# Nanobody variants against an Azospirillaceae DUF465 domain-containing protein

The target is a DUF465 domain-containing protein from Azospirillaceae.

Target sequence: MSDKLRHVVERFPDLEEMIKQHSADNRFFRSLCEDYGEAVEILRGWEASNSGRRSKRTAACRALIADLEQEILLELQSRIDGV

Starting nanobody (VHH), numbered sequentially along the chain: EVQLVESGGGLVQPGGSLRLSCAASGRTLRHYLTAWYRQAPGKGRELVAGINFQGDTNYADSVKGRFTISRDNAKNTLYLQMNSLRPEDTAVYYCAAGLSVDFGDLLDPNNDRLYWGQGTLVTVSS

Backbone model:
């Protein structure tokens, strides 16, 4: 469980408590955090690869990660606002 | 762990239409590269259509203009609209999903980052 949130917490360390609480309470947010962690691992895999498509893959994967990060922050802001 | 369940297969006459659905659970498909594959009797599994998280699509040449892939993020469901069906479209159709940004990964038969459904049979016959 905590390993699934590792990448999100490492990215937003000041939000660790809220990330853990919201992921426990909200399946949608938990899935989002897990997808973020997988996307980070995928990026690291492409960065290490010798594929001729490495540059394109890493650029597209960074776009996916940025989209996931914005959604994570919006979900956390929504939780703050709803309190 | 994504679970994918296909539906909508059946028997249809040549020239007819079917709409396949793939309901996902466990995770949202919104950020996934998702695809339909098919496997005809005695043949290998082939990519039919894919759609990435940005909405870009890729189609096999044999289905272009007849099939349309789409995704409804609110329902967490992938669709394949199949029009102008031909007997050679007869196959088991599989839904697949993975966190990938590259359609080339869909074409890699050894890609172990894809999740698969159980398949739905489409038969096109008079």
């Amino acid at each position: 469980m905590s390993d699934k949130l590792r990448h999100v917490v490492e990215r937003f360390p000041d939000l660790e408590e809220m990330i853990k609480q919201h992921s426990a309470d909200n399946r949608f947010f938990r899935s989002l955090c897990e997808d973020y962690g997988e996307a980070v691992e995928i990026l690291r895999g492409w960065e290490a690869s010798n594929s001729g498509r490495r540059s394109k893959r890493t650029a597209a994967c960074r776009a996916l990660i940025a989209d996931l990060e914005q959604e994570i922050l919006l979900e956390l802001q929504s939780r703050i606002d709803g309190v | 762990e994504v679970q994918l369940v296909e539906s909508g297969g059946g028997l249809v006459q040549p020239g007819g239409s079917l709409r396949l659905s793939c309901a996902a659970s466990g995770r949202t498909l919104r950020h996934y590269l998702t695809a339909w594959y098919r496997q005809a009797p005695g043949k290998g599994r082939e990519l039919v259509a894919g759609i990435n998280f940005q909405g870009d699509t890729n189609y096999a040449d044999s289905v272009k203009g007849r099939f349309t892939i789409s995704r409804d993020n609110a329902k967490n469901t992938l669709y394949l609209q199949m029009n102008s069906l031909r007997p050679e479209d007869t196959a088991v159709y599989y839904c697949a999903a993975g966190l990938s940004v590259d359609f080339g990964d869909l074409l890699d038969p050894n890609n172990d980052r894809l999740y698969w459904g159980q398949g739905t049979l489409v038969t096109v016959s008079s």

All structures and binding outcomes described here are predictions, with no experimental measurements behind them.

## Gln54Trp

Gln54Trp ranks worse than the starting design. Gln54, in CDR2, has no consistent partner on the target, and the tryptophan variant cannot be placed reliably. The bulky indole may disturb the loop, but the contacts offer no explanation.

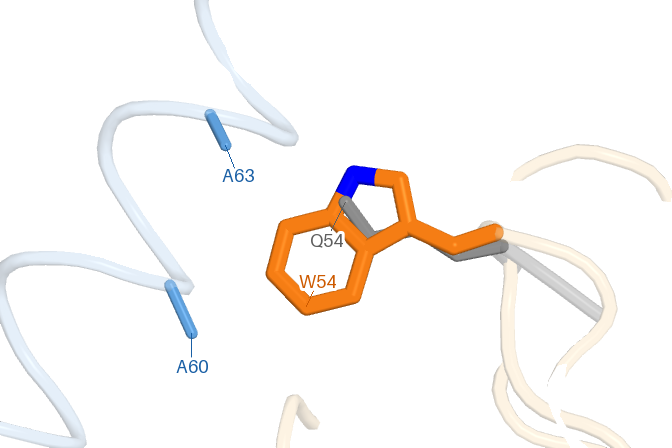
Gln54Trp near target Ala60 and Ala63, with the old side chain in gray, the new one in orange and target residues in blue. The close-ups each come from a single predicted structure, whose polar contacts are dashed; the text goes by what most predictions agree on, which may be fewer bonds.

## Arg27Asn

Arg27Asn leaves computed binding about level. In CDR1, Arg27 lies against target Ser31 and Glu34 and forms salt bridges with Glu34, Asp35 and Glu38. Asparagine makes only a hydrogen bond to Asp35, and binder His31 loses its bond to target Glu71. This acidic patch apparently does not require a positive charge at position 27.

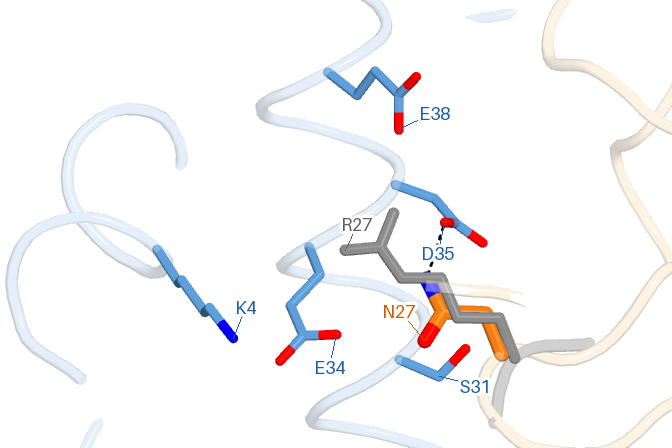
Arg27Asn with target Ser31, Glu34, Asp35 and Glu38.

## Arg27His/Arg30Asn

Arg27His/Arg30Asn ranks about the same as the start, which remains the working design. His27 keeps contact with target Ser31 and replaces the salt bridges with a hydrogen bond to Asp35. Further along CDR1, Asn30 gives up arginine's ion pairs with target Asp67 and Glu71 and only grazes Phe28. Binder Tyr32 also loses its bond to target Asp35. The contacts do not explain why these losses are tolerated.

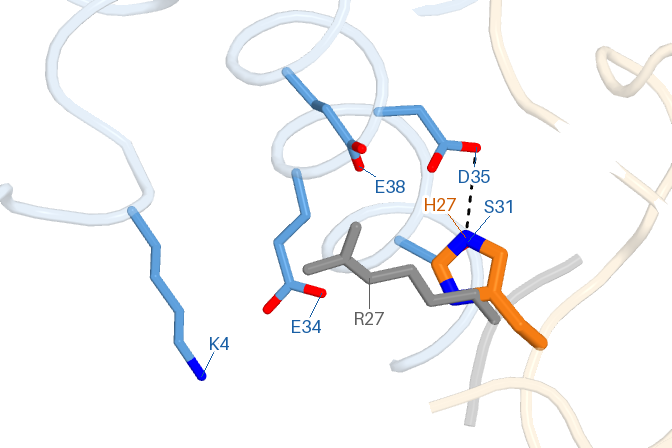
Arg27His beside target Ser31, Glu34, Asp35 and Glu38.

## Gly26Arg/Leu99Pro

Computed binding goes down with Gly26Arg/Leu99Pro. Gly26 in CDR1 makes no lasting contact, whereas Leu99 in CDR3 rests against target Asp35 and Glu38. The variant yields no dependable model of the complex. Removing glycine and introducing proline both restrict the backbone, so either mutation could distort its loop.

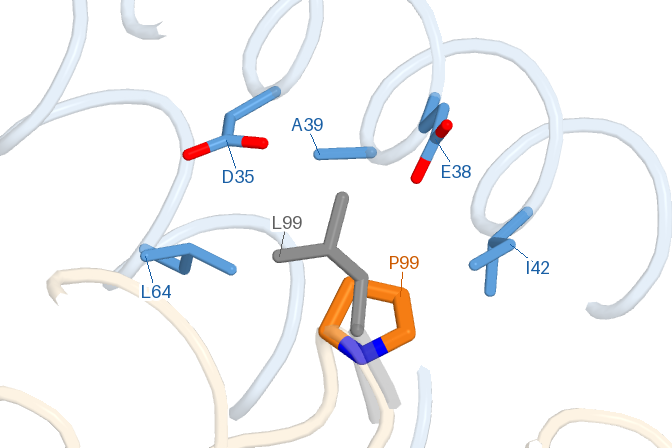
Leu99Pro with target Asp35, Glu38, Ala39, Ile42 and Leu64.

## Arg27His/Gly104Ala

Arg27His/Gly104Ala outperforms the start in silico and becomes the working design. His27 stays against target Ser31 and trades arginine's salt bridges for hydrogen bonds to Glu34 and Asp35. In CDR3, Ala104 only brushes target Arg53, as glycine does. Alanine might steady the loop, but neither mutation is tested alone.

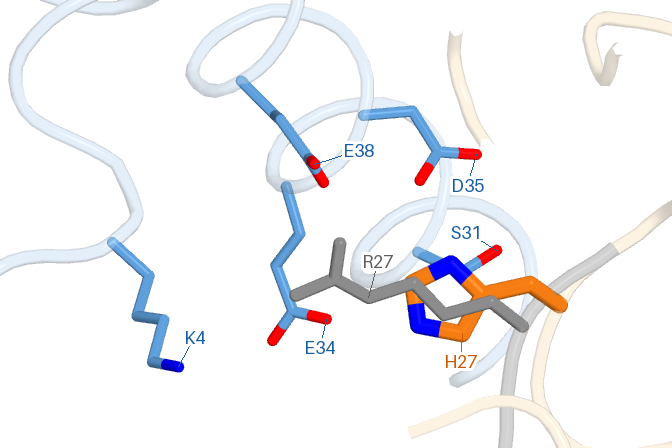
Arg27His among target Ser31, Glu34, Asp35 and Glu38.

## Thr34Ser/Gly98Ile

With Thr34Ser/Gly98Ile, computed binding goes up, and both mutations are carried forward. Neither binder position 34 in CDR1 nor 98 in CDR3 engages the target consistently, before or after. Direct contacts therefore do not account for the gain, which could reflect a change in how the loops are supported.

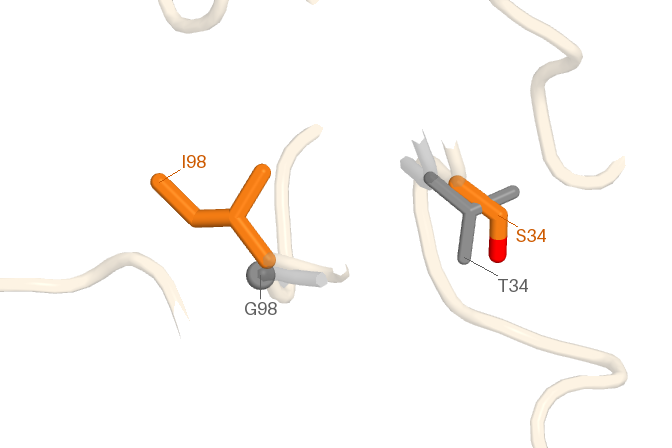
Thr34Ser/Gly98Ile, with no target residue near enough to be drawn.

## Arg30Lys/Tyr32Ile

The CDR1 variant Arg30Lys/Tyr32Ile ranks far worse than the working design. Arg30 bridges target Asp67 and Glu71, while lysine reaches only Glu71. Tyr32 lies against target Asp35 and hydrogen-bonds to it; isoleucine has no side-chain donor and scarcely meets it. Binder His27 also loses contact with target Ser31, and binder His31 its bond to target Asp67, suggesting disruption along the loop.

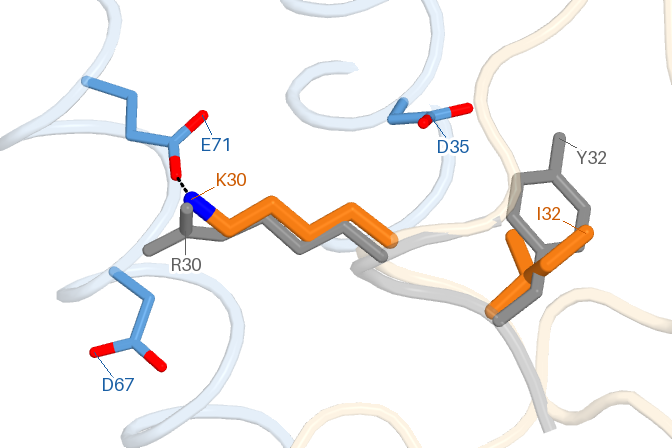
Arg30Lys/Tyr32Ile with target Asp35, Asp67 and Glu71.

## His31Ile

His31Ile sends computed binding down sharply. In CDR1, His31 contacts target Leu64, Asp67, Leu68 and Glu71 and hydrogen-bonds to Asp67. Isoleucine retains both leucines and touches target Asp35, but loses Asp67 and Glu71. Hydrophobic contact alone seems insufficient where carboxylates border the leucine patch.

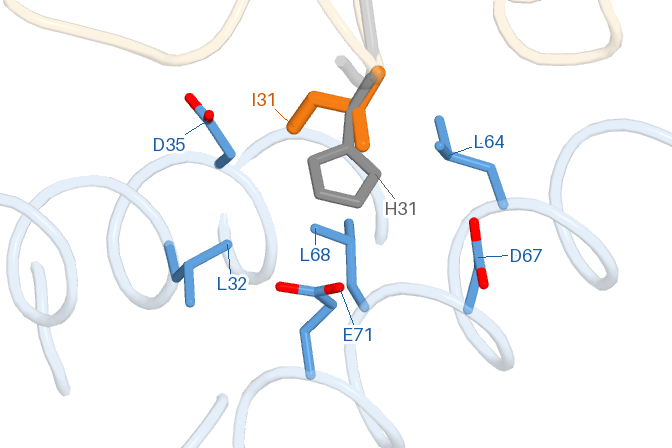
His31Ile with target Asp35, Leu64, Asp67, Leu68 and Glu71.

## Thr28Asp/His31Leu

Thr28Asp/His31Leu underperforms in silico by a wide margin. Leu31 keeps only histidine's contacts with target Leu64 and Leu68. Also in CDR1, Asp28 preserves threonine's contact with target Phe28 but brings a negative charge near Glu71. Lost hydrogen bonding and charge repulsion may both contribute, and a new contact between binder Val101 and target Trp46 does not compensate.

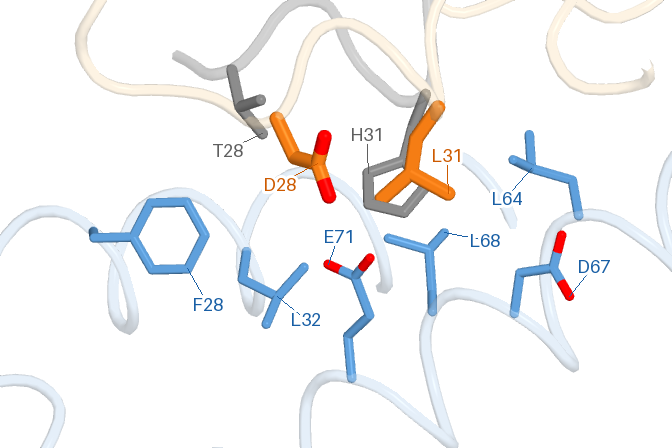
Thr28Asp/His31Leu with target Phe28, Leu64, Asp67, Leu68 and Glu71.

## Thr28Phe/Phe53Trp

Thr28Phe/Phe53Trp makes no appreciable difference to the ranking and is not kept. The binder's new phenylalanine meets target Phe28, as threonine does. In CDR2, Trp53 retains the contacts of Phe53 with target Ala63 and Leu64 and extends to Asp67. The larger rings appear to fit without a net benefit.

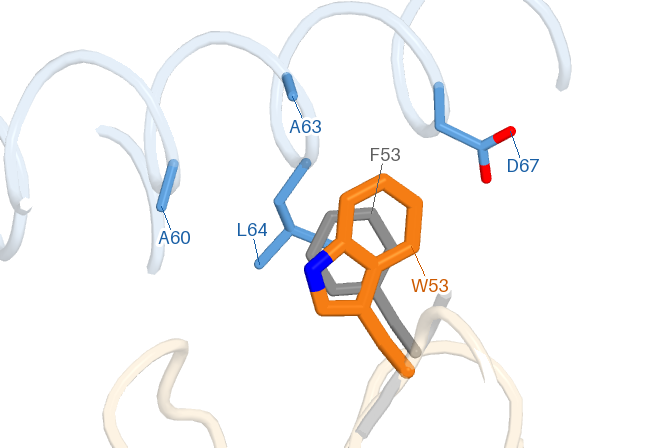
Phe53Trp beside target Ala60, Ala63, Leu64 and Asp67.

## Arg30Tyr/Asp105Thr

Arg30Tyr/Asp105Thr ranks worse. Tyrosine exchanges arginine's salt bridges to target Asp67 and Glu71 for a marginal contact with Asp67. CDR3 position 105 has no persistent partner in either design. Lost charge pairing may matter, but Arg27His/Arg30Asn tolerates the same loss, so tyrosine's bulk or an indirect effect of Thr105 is also plausible.

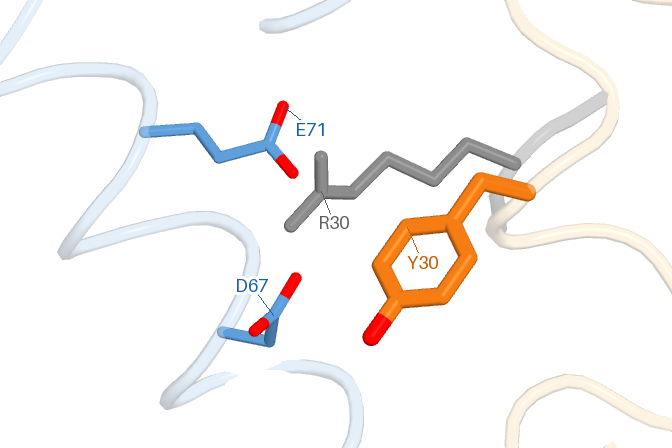
Arg30Tyr with target Asp67 and Glu71.

## His31Arg

Computed binding goes up with His31Arg, which joins the working design. Arginine preserves contact with target Leu64 and Leu68 and replaces histidine's hydrogen bond with salt bridges to Asp67 and Glu71. Its aliphatic stem and charged tip appear to suit both parts of this site. Elsewhere, binder Phe53, Val101 and Asp102 gain contacts with target Asp67, Arg57 and Trp46, respectively, while binder Thr28 and Val101 release target Phe28 and Leu64.

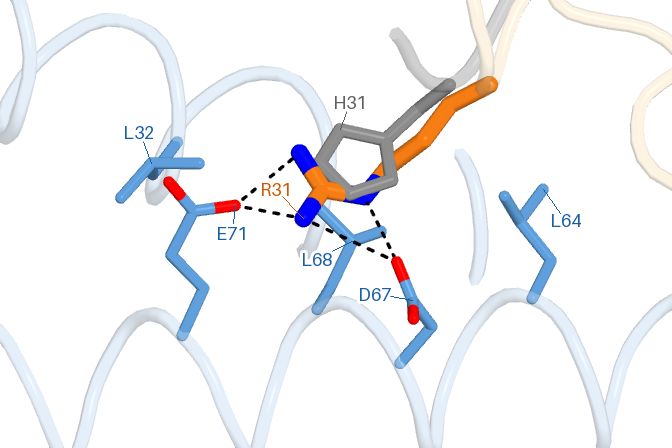
His31Arg with target Leu64, Asp67, Leu68 and Glu71.

## Tyr32Ser/Phe53Tyr

Tyr32Ser/Phe53Tyr ranks far worse. In the working design, Tyr32 lies against and hydrogen-bonds to target Asp35, and Phe53 meets target Leu64 and Asp67. The variant's placement is too uncertain to assign contacts. Serine may be too short to reach Asp35, and the added hydroxyl at binder position 53 may fit poorly.

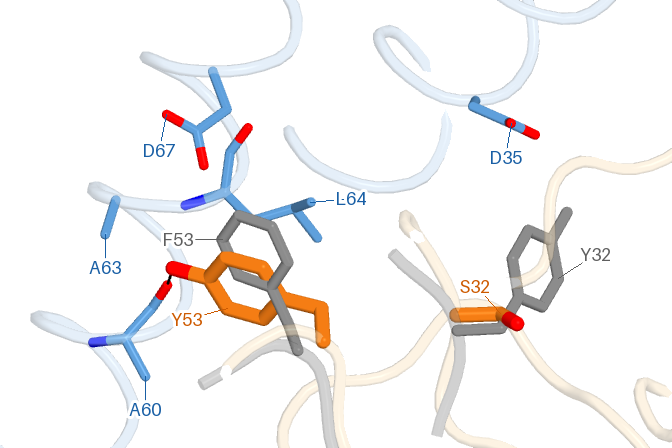
Tyr32Ser/Phe53Tyr with target Asp35, Ala63, Leu64 and Asp67.

## Arg31Lys/Arg113Leu

Computed binding goes down steeply for Arg31Lys/Arg113Leu. Arg31 spans target Leu64, Leu68, Asp67 and Glu71, whereas Arg113 in CDR3 only skims target Glu38 and Ile42. No reliable complex emerges for the variant. Lysine keeps the charge but may not bridge both acids as a guanidinium group does; removing the charge at position 113 could also contribute.

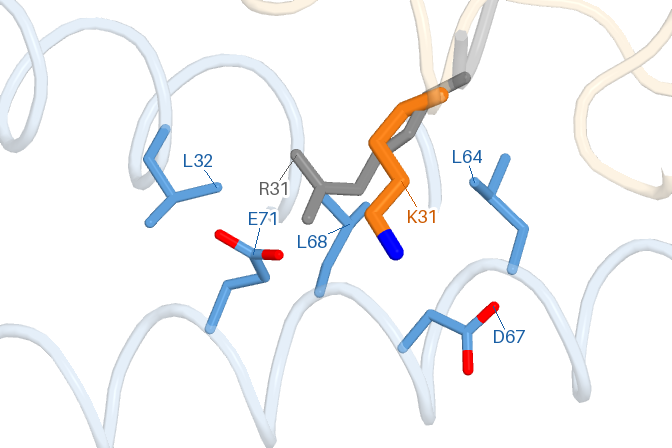
Arg31Lys with target Leu64, Asp67, Leu68 and Glu71.

## His27Gln

His27Gln ranks on a par with the working design and is not adopted. Histidine contacts target Ser31 and bonds to Asp35; glutamine instead leans against target Phe28 and hydrogen-bonds to its backbone and to Ser31. The backbone of binder Glu1 gains a bond to target Ser31, and binder Leu99 reaches target Leu64. Binder Tyr32 and Val101 lose packing against target Asp35 and Arg57, respectively, so gains and losses may cancel.

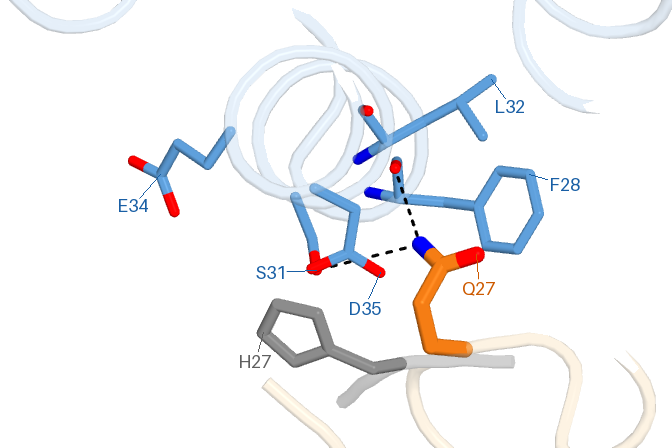
His27Gln with target Phe28, Ser31, Leu32 and Asp35.

## His27Gln/Asn52Ser

His27Gln/Asn52Ser outperforms the working design in silico, and both mutations are kept. Gln27 again leaves target Asp35 to bond with Ser31 and the Phe28 backbone, now touching Leu32 as well. The binder's Glu1, Leu99 and Tyr32 changes recur, and its Arg31 adds packing against target Glu71. Comparison with His27Gln alone points to Ser52 as the deciding change in this background. Its effect is presumably indirect, since neither residue at this CDR2 position holds a target contact.

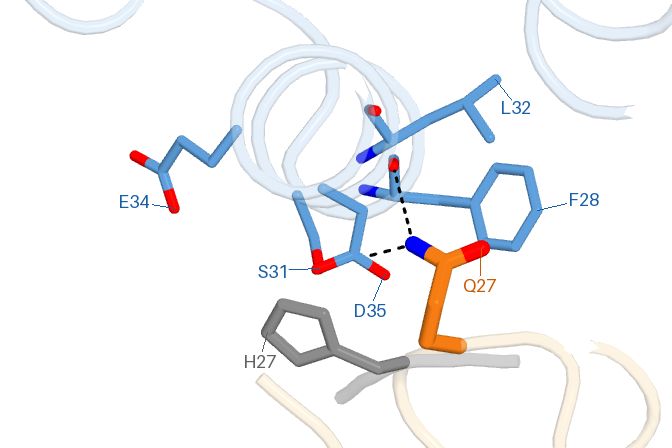
His27Gln beside target Phe28, Ser31, Leu32 and Asp35.

## Gln27Asn/Phe53Ile

Gln27Asn/Phe53Ile underperforms in silico. The shorter Asn27 bonds to target Asp35 in place of Phe28 and Ser31, and Ile53 loses the ring's contacts with target Ala63, Leu64 and Asp67. Binder Arg31 and Asp102 also shed packing against target Glu71 and Arg57. These losses seem to outweigh gains elsewhere, including a salt bridge from binder Arg30 to target Glu71.

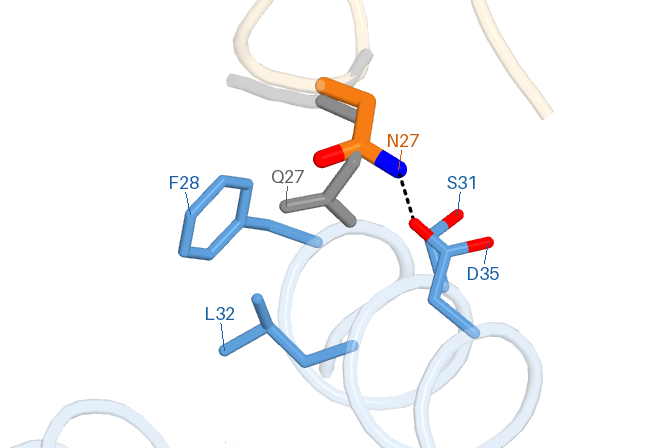
Gln27Asn with target Phe28, Ser31, Leu32 and Asp35.

## Gln27Arg/Arg31His

Gln27Arg/Arg31His, which restores two starting residues, ranks far worse. Arg27 pairs with target Glu34 and Asp35 but forfeits glutamine's bonds to Phe28 and Ser31. His31 maintains the packing but offers target Asp67 and Glu71 hydrogen bonds in place of salt bridges. Binder Glu1 and Leu99 lose their links to target Ser31 and Leu64. The result agrees with the earlier advantage of Arg31, although both mutations may contribute.

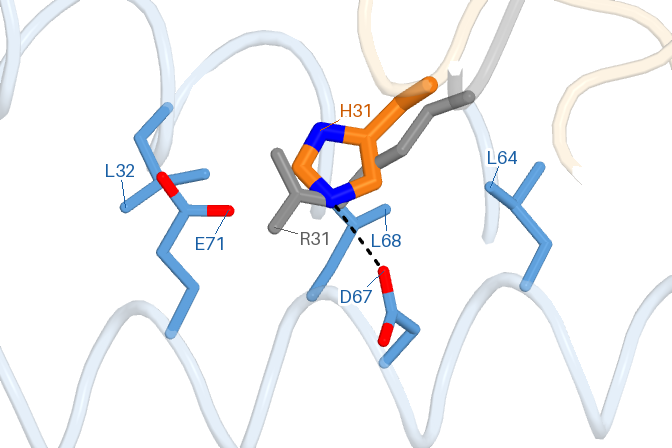
Arg31His with target Leu64, Asp67, Leu68 and Glu71.

## Tyr32Phe

With Tyr32Phe, computed binding goes down. Tyrosine hydrogen-bonds to target Asp35, whereas phenylalanine makes only glancing contact. Because the mutation removes just the hydroxyl, the lost bond is the likely cause, and Tyr32 stays.

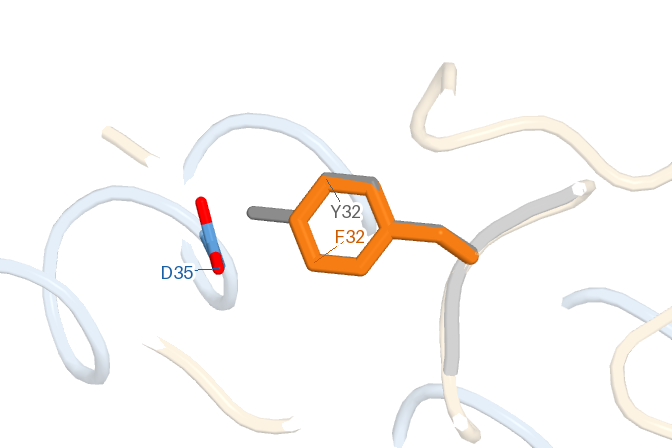
Tyr32Phe beside target Asp35.

## Arg27Gln/His31Arg/Thr34Ser/Asn52Ser/Gly98Ile/Gly104Ala

The best design overall is the His27Gln/Asn52Ser variant, which carries these six mutations relative to the start. It ranks far better than the starting nanobody, and its interface is predicted with confidence.

Final sequence: EVQLVESGGGLVQPGGSLRLSCAASGQTLRRYLSAWYRQAPGKGRELVAGISFQGDTNYADSVKGRFTISRDNAKNTLYLQMNSLRPEDTAVYYCAAILSVDFADLLDPNNDRLYWGQGTLVTVSS

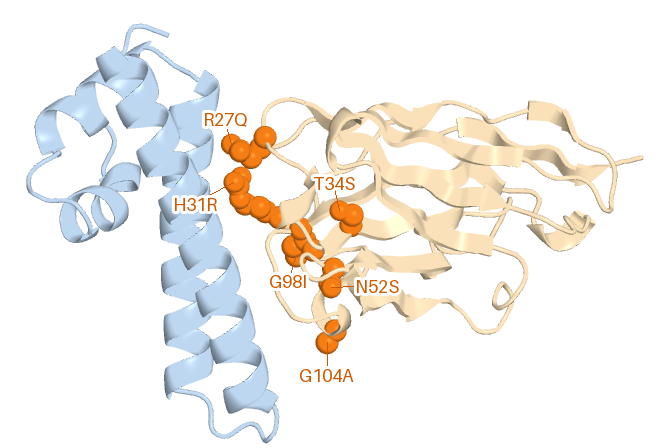
The final complex, with the target in pale blue, the binder in pale orange and side chains that differ from the start as orange spheres.

## What the predictions favor

The predictions favor a binder that covers the hydrophobic patches on the target's helices while pairing with the adjacent charges. The clearest preferences are arginine at binder position 31, crossing target Leu64 and Leu68 to reach Asp67 and Glu71, and tyrosine at 32, donating a hydrogen bond to target Asp35. Position 27 accepts several polar residues, with glutamine engaging target Phe28, Ser31 and Leu32. At position 53, phenylalanine or tryptophan covers target Ala63 and Leu64.

In the final model, binder Arg30 and Arg113 pair with target Asp67 and Glu38, and binder Asp102 meets target Trp46, Arg53 and Arg57. The aliphatic Leu99 and Val101 of CDR3 add packing. No variant tests these side chains individually, and the retained mutations at 34, 52, 98 and 104 suggest that residues with little or no target contact also matter.

The predictions disfavor purely hydrophobic residues at binder position 31 and removal of the Tyr32 hydroxyl. On the weaker evidence of paired mutations, they also argue against an acid at 28, lysine at 31, isoleucine at 53 and proline at 99.